Substitution analysis of a minibinder against a DUF3846 domain-containing protein

The starting design is an 84-residue minibinder that lays its first strand alongside a strand of its target, a DUF3846 domain-containing protein from Pseudomonadota, and rests the end of its first helix nearby. All structures and binding outcomes described here are computed predictions, not measurements.

Target sequence: MNTNYTVIRPDGTELNLHMDLPAAPTLQTLRSLIVPHLDGGDLEQVGVLHNGKGTDMFVDEEGLLKRLPRNDKATDIYRAHYLKQNPGVEPEQLGFIAGTAVIFDRRVWF

Starting design: MKLLMTIDINQKGKTFSGDIYQPDPDDPNILLVIFPNDGVTLTVKTENGKKKIVKIESKEEKLSPEKREAIETLAESFGIKIVN

Predicted structure:
Amino acid sequence: MNTNYTVIRPDGTELNLHMDLPAAPTLQTLRSLIVPHLDGGDLEQVGVLHNGKGTDMFVDEEGLLKRLPRNDKATDIYRAHYLKQNPGVEPEQLGFIAGTAVIFDRRVWF
Amino acid sequence: MKLLMTIDINQKGKTFSGDIYQPDPDDPNILLVIFPNDGVTLTVKTENGKKKIVKIESKEEKLSPEKREAIETLAESFGIKIVN
Repeated sequence: MNTNYTVIRPDGTELNLHMDLPAAPTLQTLRSLIVPHLDGGDLEQVGVLHNGKGTDMFVDEEGLLKRLPRNDKATDIYRAHYLKQNPGVEPEQLGFIAGTAVIFDRRVWF
Repeated sequence: MKLLMTIDINQKGKTFSGDIYQPDPDDPNILLVIFPNDGVTLTVKTENGKKKIVKIESKEEKLSPEKREAIETLAESFGIKIVN
């Protein structure tokens, strides 16, 4: 199944990767694709809306604890989903994404 | 030679497009990253579970600053060490 995923670095650099993956990849496969881009942590899944679709974002599970730099692009994607579900919340009251984020073009976390 | 994935690196308004191959189907420890529009080929070797860029080939004798930066971004993002 043709799958695109984007690595968004905190400095705004994006790497767009395209490959053939199973419809439901194993956790081992997902970790092999995602963890090399993180800062030594394991992945944490975050559900988001991206390009009008519910997809999966992955971040370093310890990113906030490690004080990784804020990722403005990933934070905007994260907050946009939350604000759509919760109108009237001020964006500044929401959490943010720390470090590199990896976003798939489809759901891969089941 | 098996194509494993393609990659677009978008950095500072510039895009570098590469193809990642496993040239020997029986040796997963050697990968080639080819940037066909930029005349650059990287050889990546895995030793003891760690990936290293062991060779950088360019059509031109010197890499431009932008191409060096793209290679460094690729290496940093994938946790690959550049050796020379």

Residues belong to the binder unless labelled as the target's. T6, D8 and N10 form backbone hydrogen bonds with target H18, N16 and E14, respectively. The alternating side chains M5, I7, I9 and Q11 cover the row formed by target M19, L17, L15 and T13. From the helix, E76 forms a salt bridge with target R9, S77 touches target L15 and hydrogen-bonds to target H37, and F78 lies against target L17 and H37.

(1) I9->T scores far below the starting design. The isoleucine rests on target L15, whereas the mutant has no reliably predicted placement. Threonine is also branched and suits a strand, so the likely problem is a smaller, more polar side chain at a hydrophobic contact.

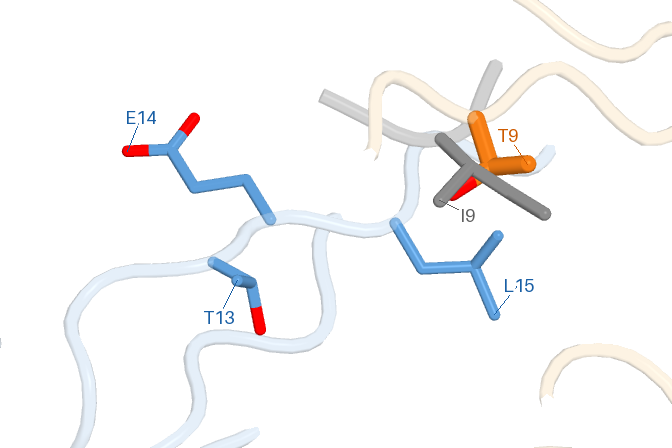
I9->T beside target T13, E14 and L15, with the old side chain gray, the new one orange and target residues blue. Dashes in these pictures mark polar contacts in a single prediction; the description keeps to bonds found in a majority of the models.

(2) D8->E + S77->M is predicted to weaken binding greatly. D8 pairs with target N16 through its backbone, and S77 sits against target L15 and H37; the mutant's contacts are uncertain. Methionine adds bulk and lacks serine's hydroxyl, a plausible cause, although the two substitutions are not separated.

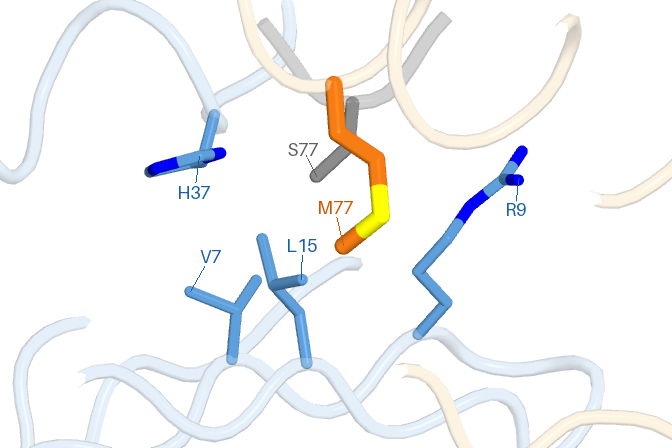
S77->M with target V7, R9, L15 and H37.

(3) D8->Q scores about level with the starting design. The backbone hydrogen bond to target N16 persists, suggesting that pairing here does not need a negatively charged side chain. D8 is retained.

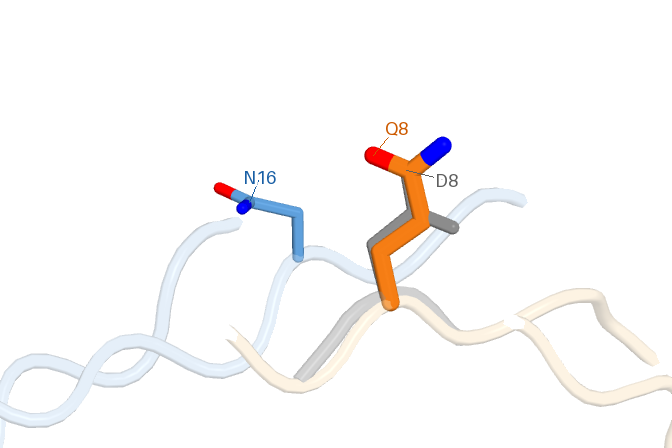
D8->Q next to target N16.

(4) G79->K is predicted to strengthen binding. The loop glycine only grazes target P36, while lysine hydrogen-bonds to the backbone of target P36, H37 and L38. These residues lie where a target helix ends, and exposed carbonyls there probably suit a long, positively charged donor. This mutant becomes the best design so far.

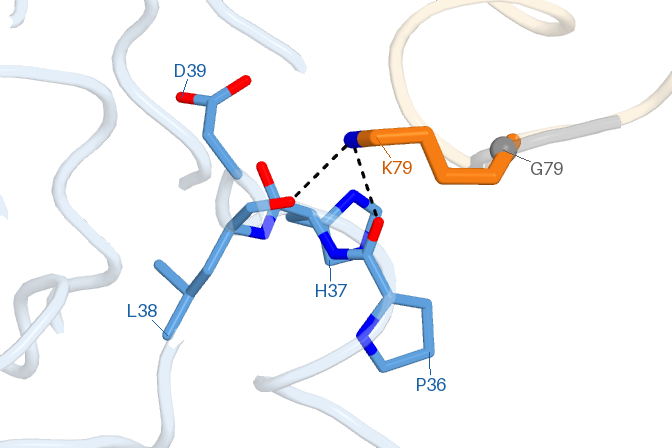
G79->K with target P36, H37, L38 and D39.

(5) K79->S scores below the best design so far. Serine keeps the bond to target P36 but loses those to target H37 and L38, presumably for lack of reach. Added packing between E76 and target R9 does not make up the difference, and lysine stays.

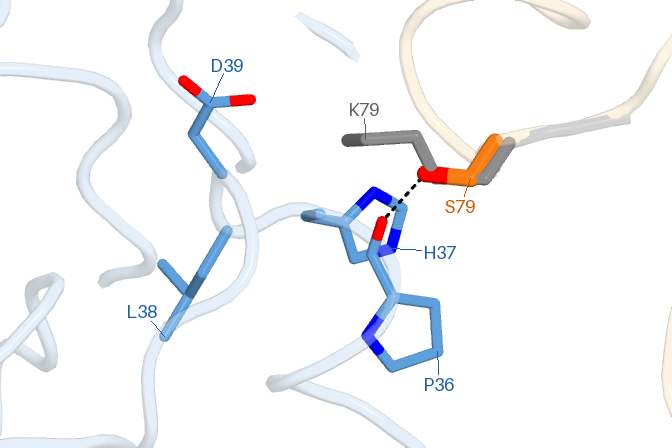
K79->S with target P36, H37, L38 and D39.

(6) E76->D scores above the best design so far and is carried forward. Both acids form the salt bridge with target R9, and K79 loses its bond to target H37, so the contacts do not explain the gain. The shorter aspartate may give up less flexibility in holding the arginine.

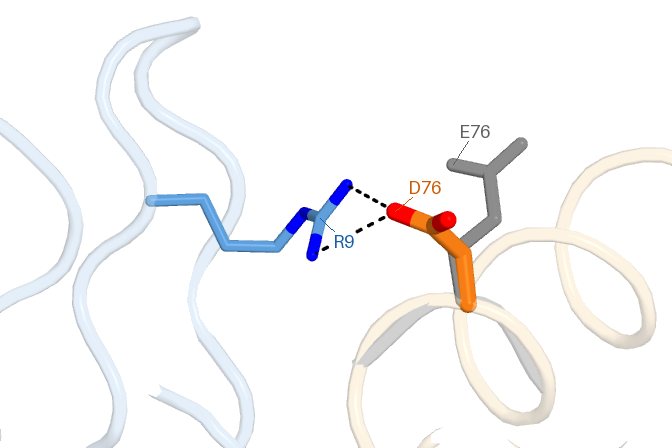
E76->D beside target R9.

(7) With K81->E, predicted binding is essentially unchanged. Neither side chain at this loop position contacts the target steadily, which may be why reversing the charge matters little. The substitution is not adopted here.

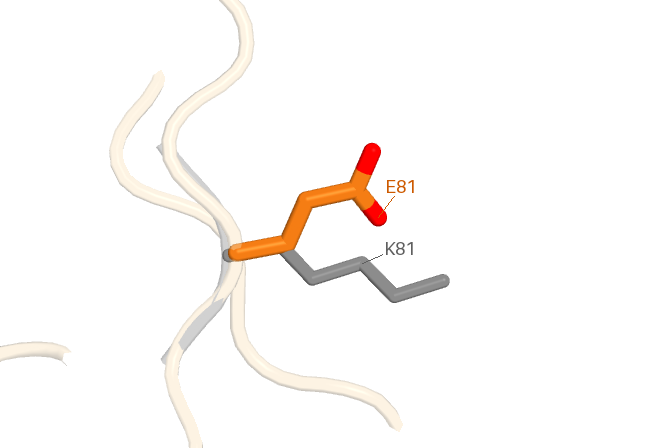
K81->E, with no target residue near enough to draw.

(8) T6->Y + F78->H scores far below the best design so far. Beforehand, T6 pairs with target H18 and F78 lies on target L17 and H37; afterwards, no dependable complex is predicted. A more polar ring at 78 or a bulkier residue at 6 could be responsible.

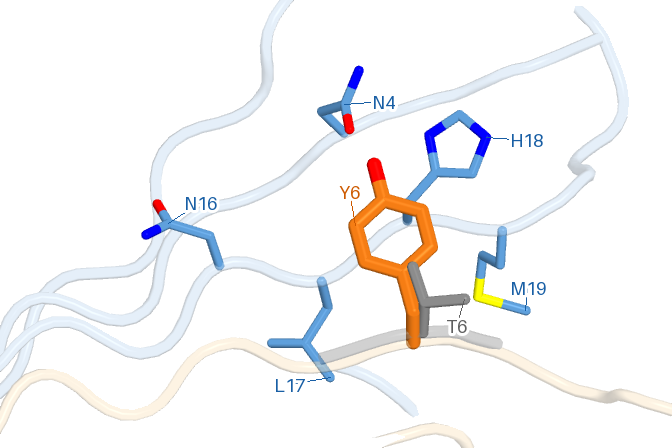
T6->Y, overlaid on the earlier design's pose, with target N4, N16, L17, H18 and M19.

(9) T6->F + I7->W is predicted to weaken binding sharply. The original residues supply a backbone bond to target H18 and packing against target L15 and L17, and the mutant cannot be placed with confidence. Adjacent aromatic rings may crowd the paired strands, but neither substitution can be singled out.

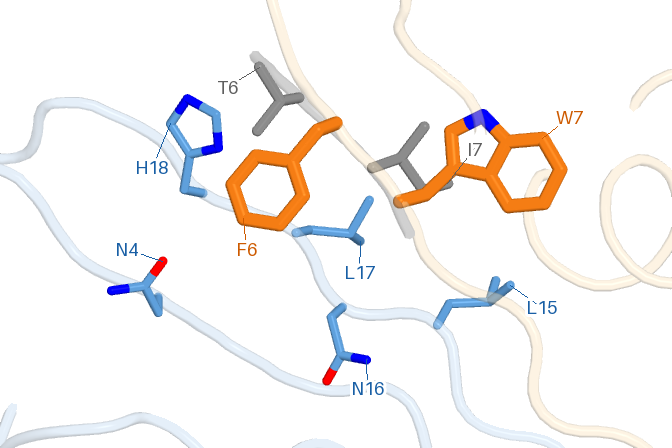
T6->F + I7->W with target N4, L15, N16, L17 and H18.

(10) K52->A scores on a par with the best design so far. This position in the fifth strand makes no lasting target contact with either side chain. K79 regains its bond to target H37 without evident benefit, and K52 is kept.

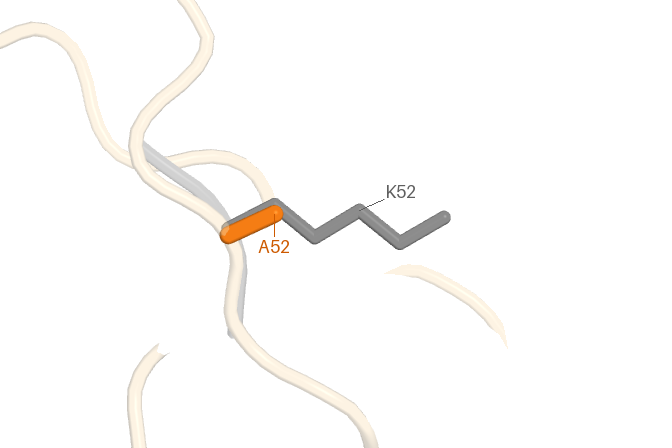
K52->A, with no target residue within drawing range.

(11) The I7->T mutant scores far below the best design so far. Threonine still touches target L17 but no longer target L15, and a restored bond from K79 to target H37 does not compensate. As at position 9, the likely cost is putting a hydroxyl in place of hydrocarbon next to the target's leucines.

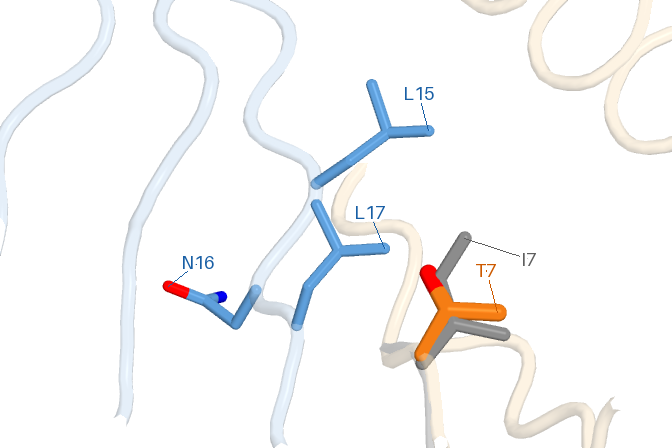
I7->T facing target L15, N16 and L17.

(12) Q11->D is predicted to weaken binding substantially. Both residues lie against target T13, so the contacts leave the loss unexplained. A short, charged side chain may be harder to shield from water here than neutral glutamine.

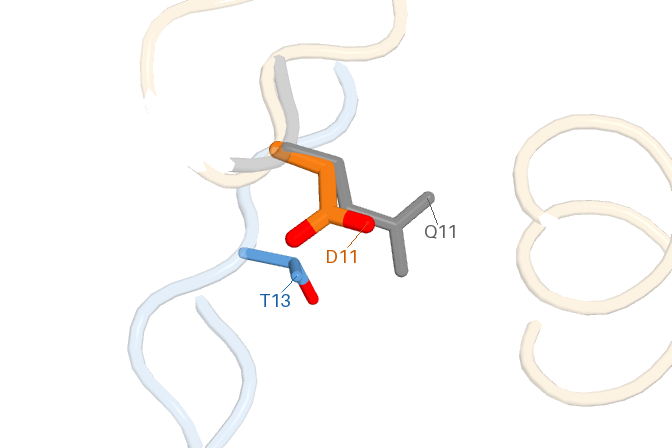
Q11->D next to target T13.

(13) D19->G + K81->E scores above the best design so far, and both substitutions are carried forward. Neither position 19, in the second strand, nor position 81 has a steady target contact before or after. Elsewhere, T73 gains packing against target R9 and I7 loses contact with target L15. Because K81->E alone is neutral, the gain appears to require D19->G, by itself or in combination, perhaps through a small shift in how the binder sits.

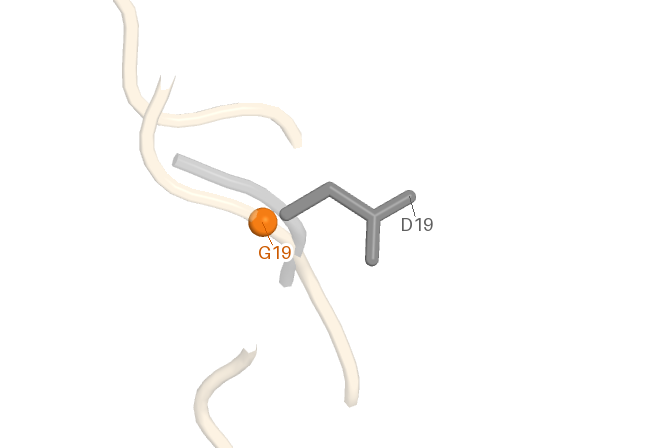
D19->G, with no target residue close enough to show.

(14) For D8->N + L74->E, binding is predicted to weaken greatly. D8 pairs with target N16 and the helix residue L74 just brushes target L15, while the mutant's placement is unresolved. Since position 8 accepts glutamine, suspicion falls on the new charge at 74, which might disturb the binder's own packing, although it is not tested alone.

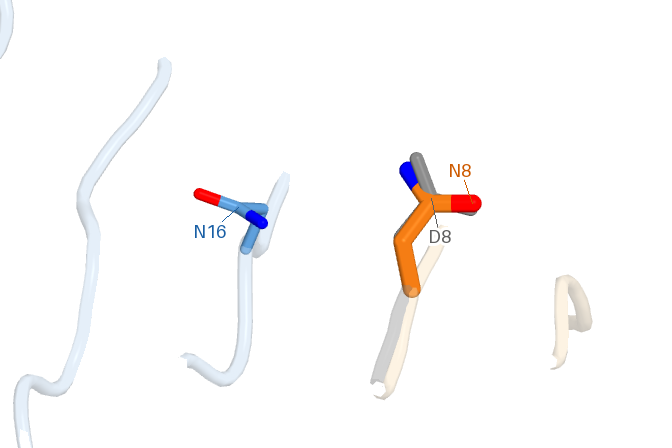
D8->N, overlaid on the earlier design's pose, with target N16.

(15) T73->A + S77->H scores far below the best design so far. Alanine gives up the contact with target R9. Histidine spreads over target V7, R9, E14 and L15 and keeps the backbone bond to target H37, but serine's side-chain bond is gone. I7 and F78 gain contact with target L15, Q11 leaves target T13, and K79 trades its bonds to target P36 and L38 for a salt bridge with target D39. The larger residue may push the interface out of position, though either substitution could contribute. New contacts need not mean a better fit.

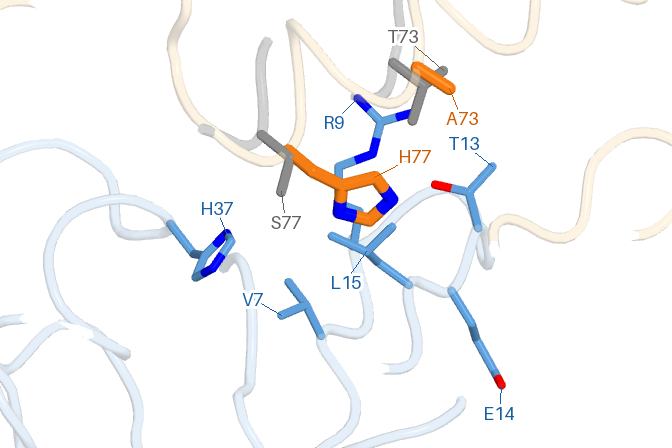
T73->A + S77->H with target V7, R9, T13, E14, L15 and H37.

(16) M5->R + I7->K is predicted to weaken binding severely. M5 covers target L17 and M19, I7 also meets target L17, and the mutant yields no trustworthy binding arrangement. Two positive charges probably suit this nonpolar patch poorly, although their separate effects are unknown.

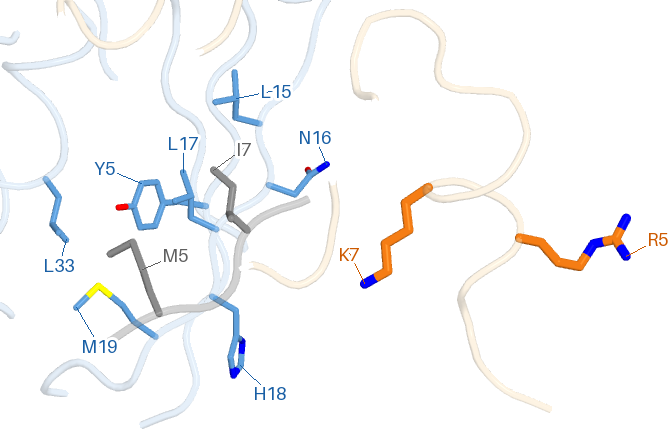
M5->R + I7->K, overlaid on the earlier design's pose, with target residues including Y5, L15, L17, M19 and L33.

The best design overall is mutant 13, which carries D19->G + E76->D + G79->K + K81->E. It scores far above the starting design, and its interface is predicted with confidence.

Final design: MKLLMTIDINQKGKTFSGGIYQPDPDDPNILLVIFPNDGVTLTVKTENGKKKIVKIESKEEKLSPEKREAIETLADSFKIEIVN

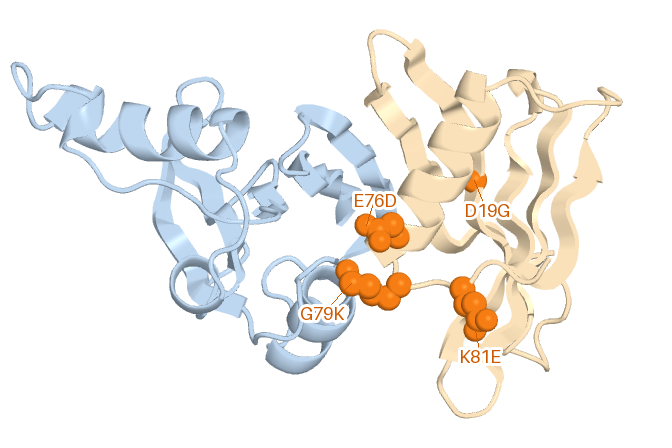
The final complex, with the target pale blue, the binder pale orange and side chains that differ from the start as orange spheres.

Against this target, the predictions favor a strand whose backbone at positions 6, 8 and 10 pairs with target H18, N16 and E14. Its side chains at 5, 7 and 9 are best kept nonpolar, as methionine and isoleucines, over target M19, L17 and L15, with glutamine preferred to aspartate at 11. On the helix, they favor aspartate at 76 for target R9, with T73 alongside, and they retain a small hydrogen-bonding serine at 77 and phenylalanine at 78 against target H37. Position 79 does best with a long donor, lysine, reaching the backbone of target P36 and L38. Away from the interface, G19 together with E81 appears to help indirectly.

The clearest substitutions to avoid are threonine at 7 or 9, aspartate at 11 and a short residue at 79. Paired substitutions also argue, less directly, against charge at 5, 7 or 74, extra bulk at 6, 7 or 77, and histidine at 78.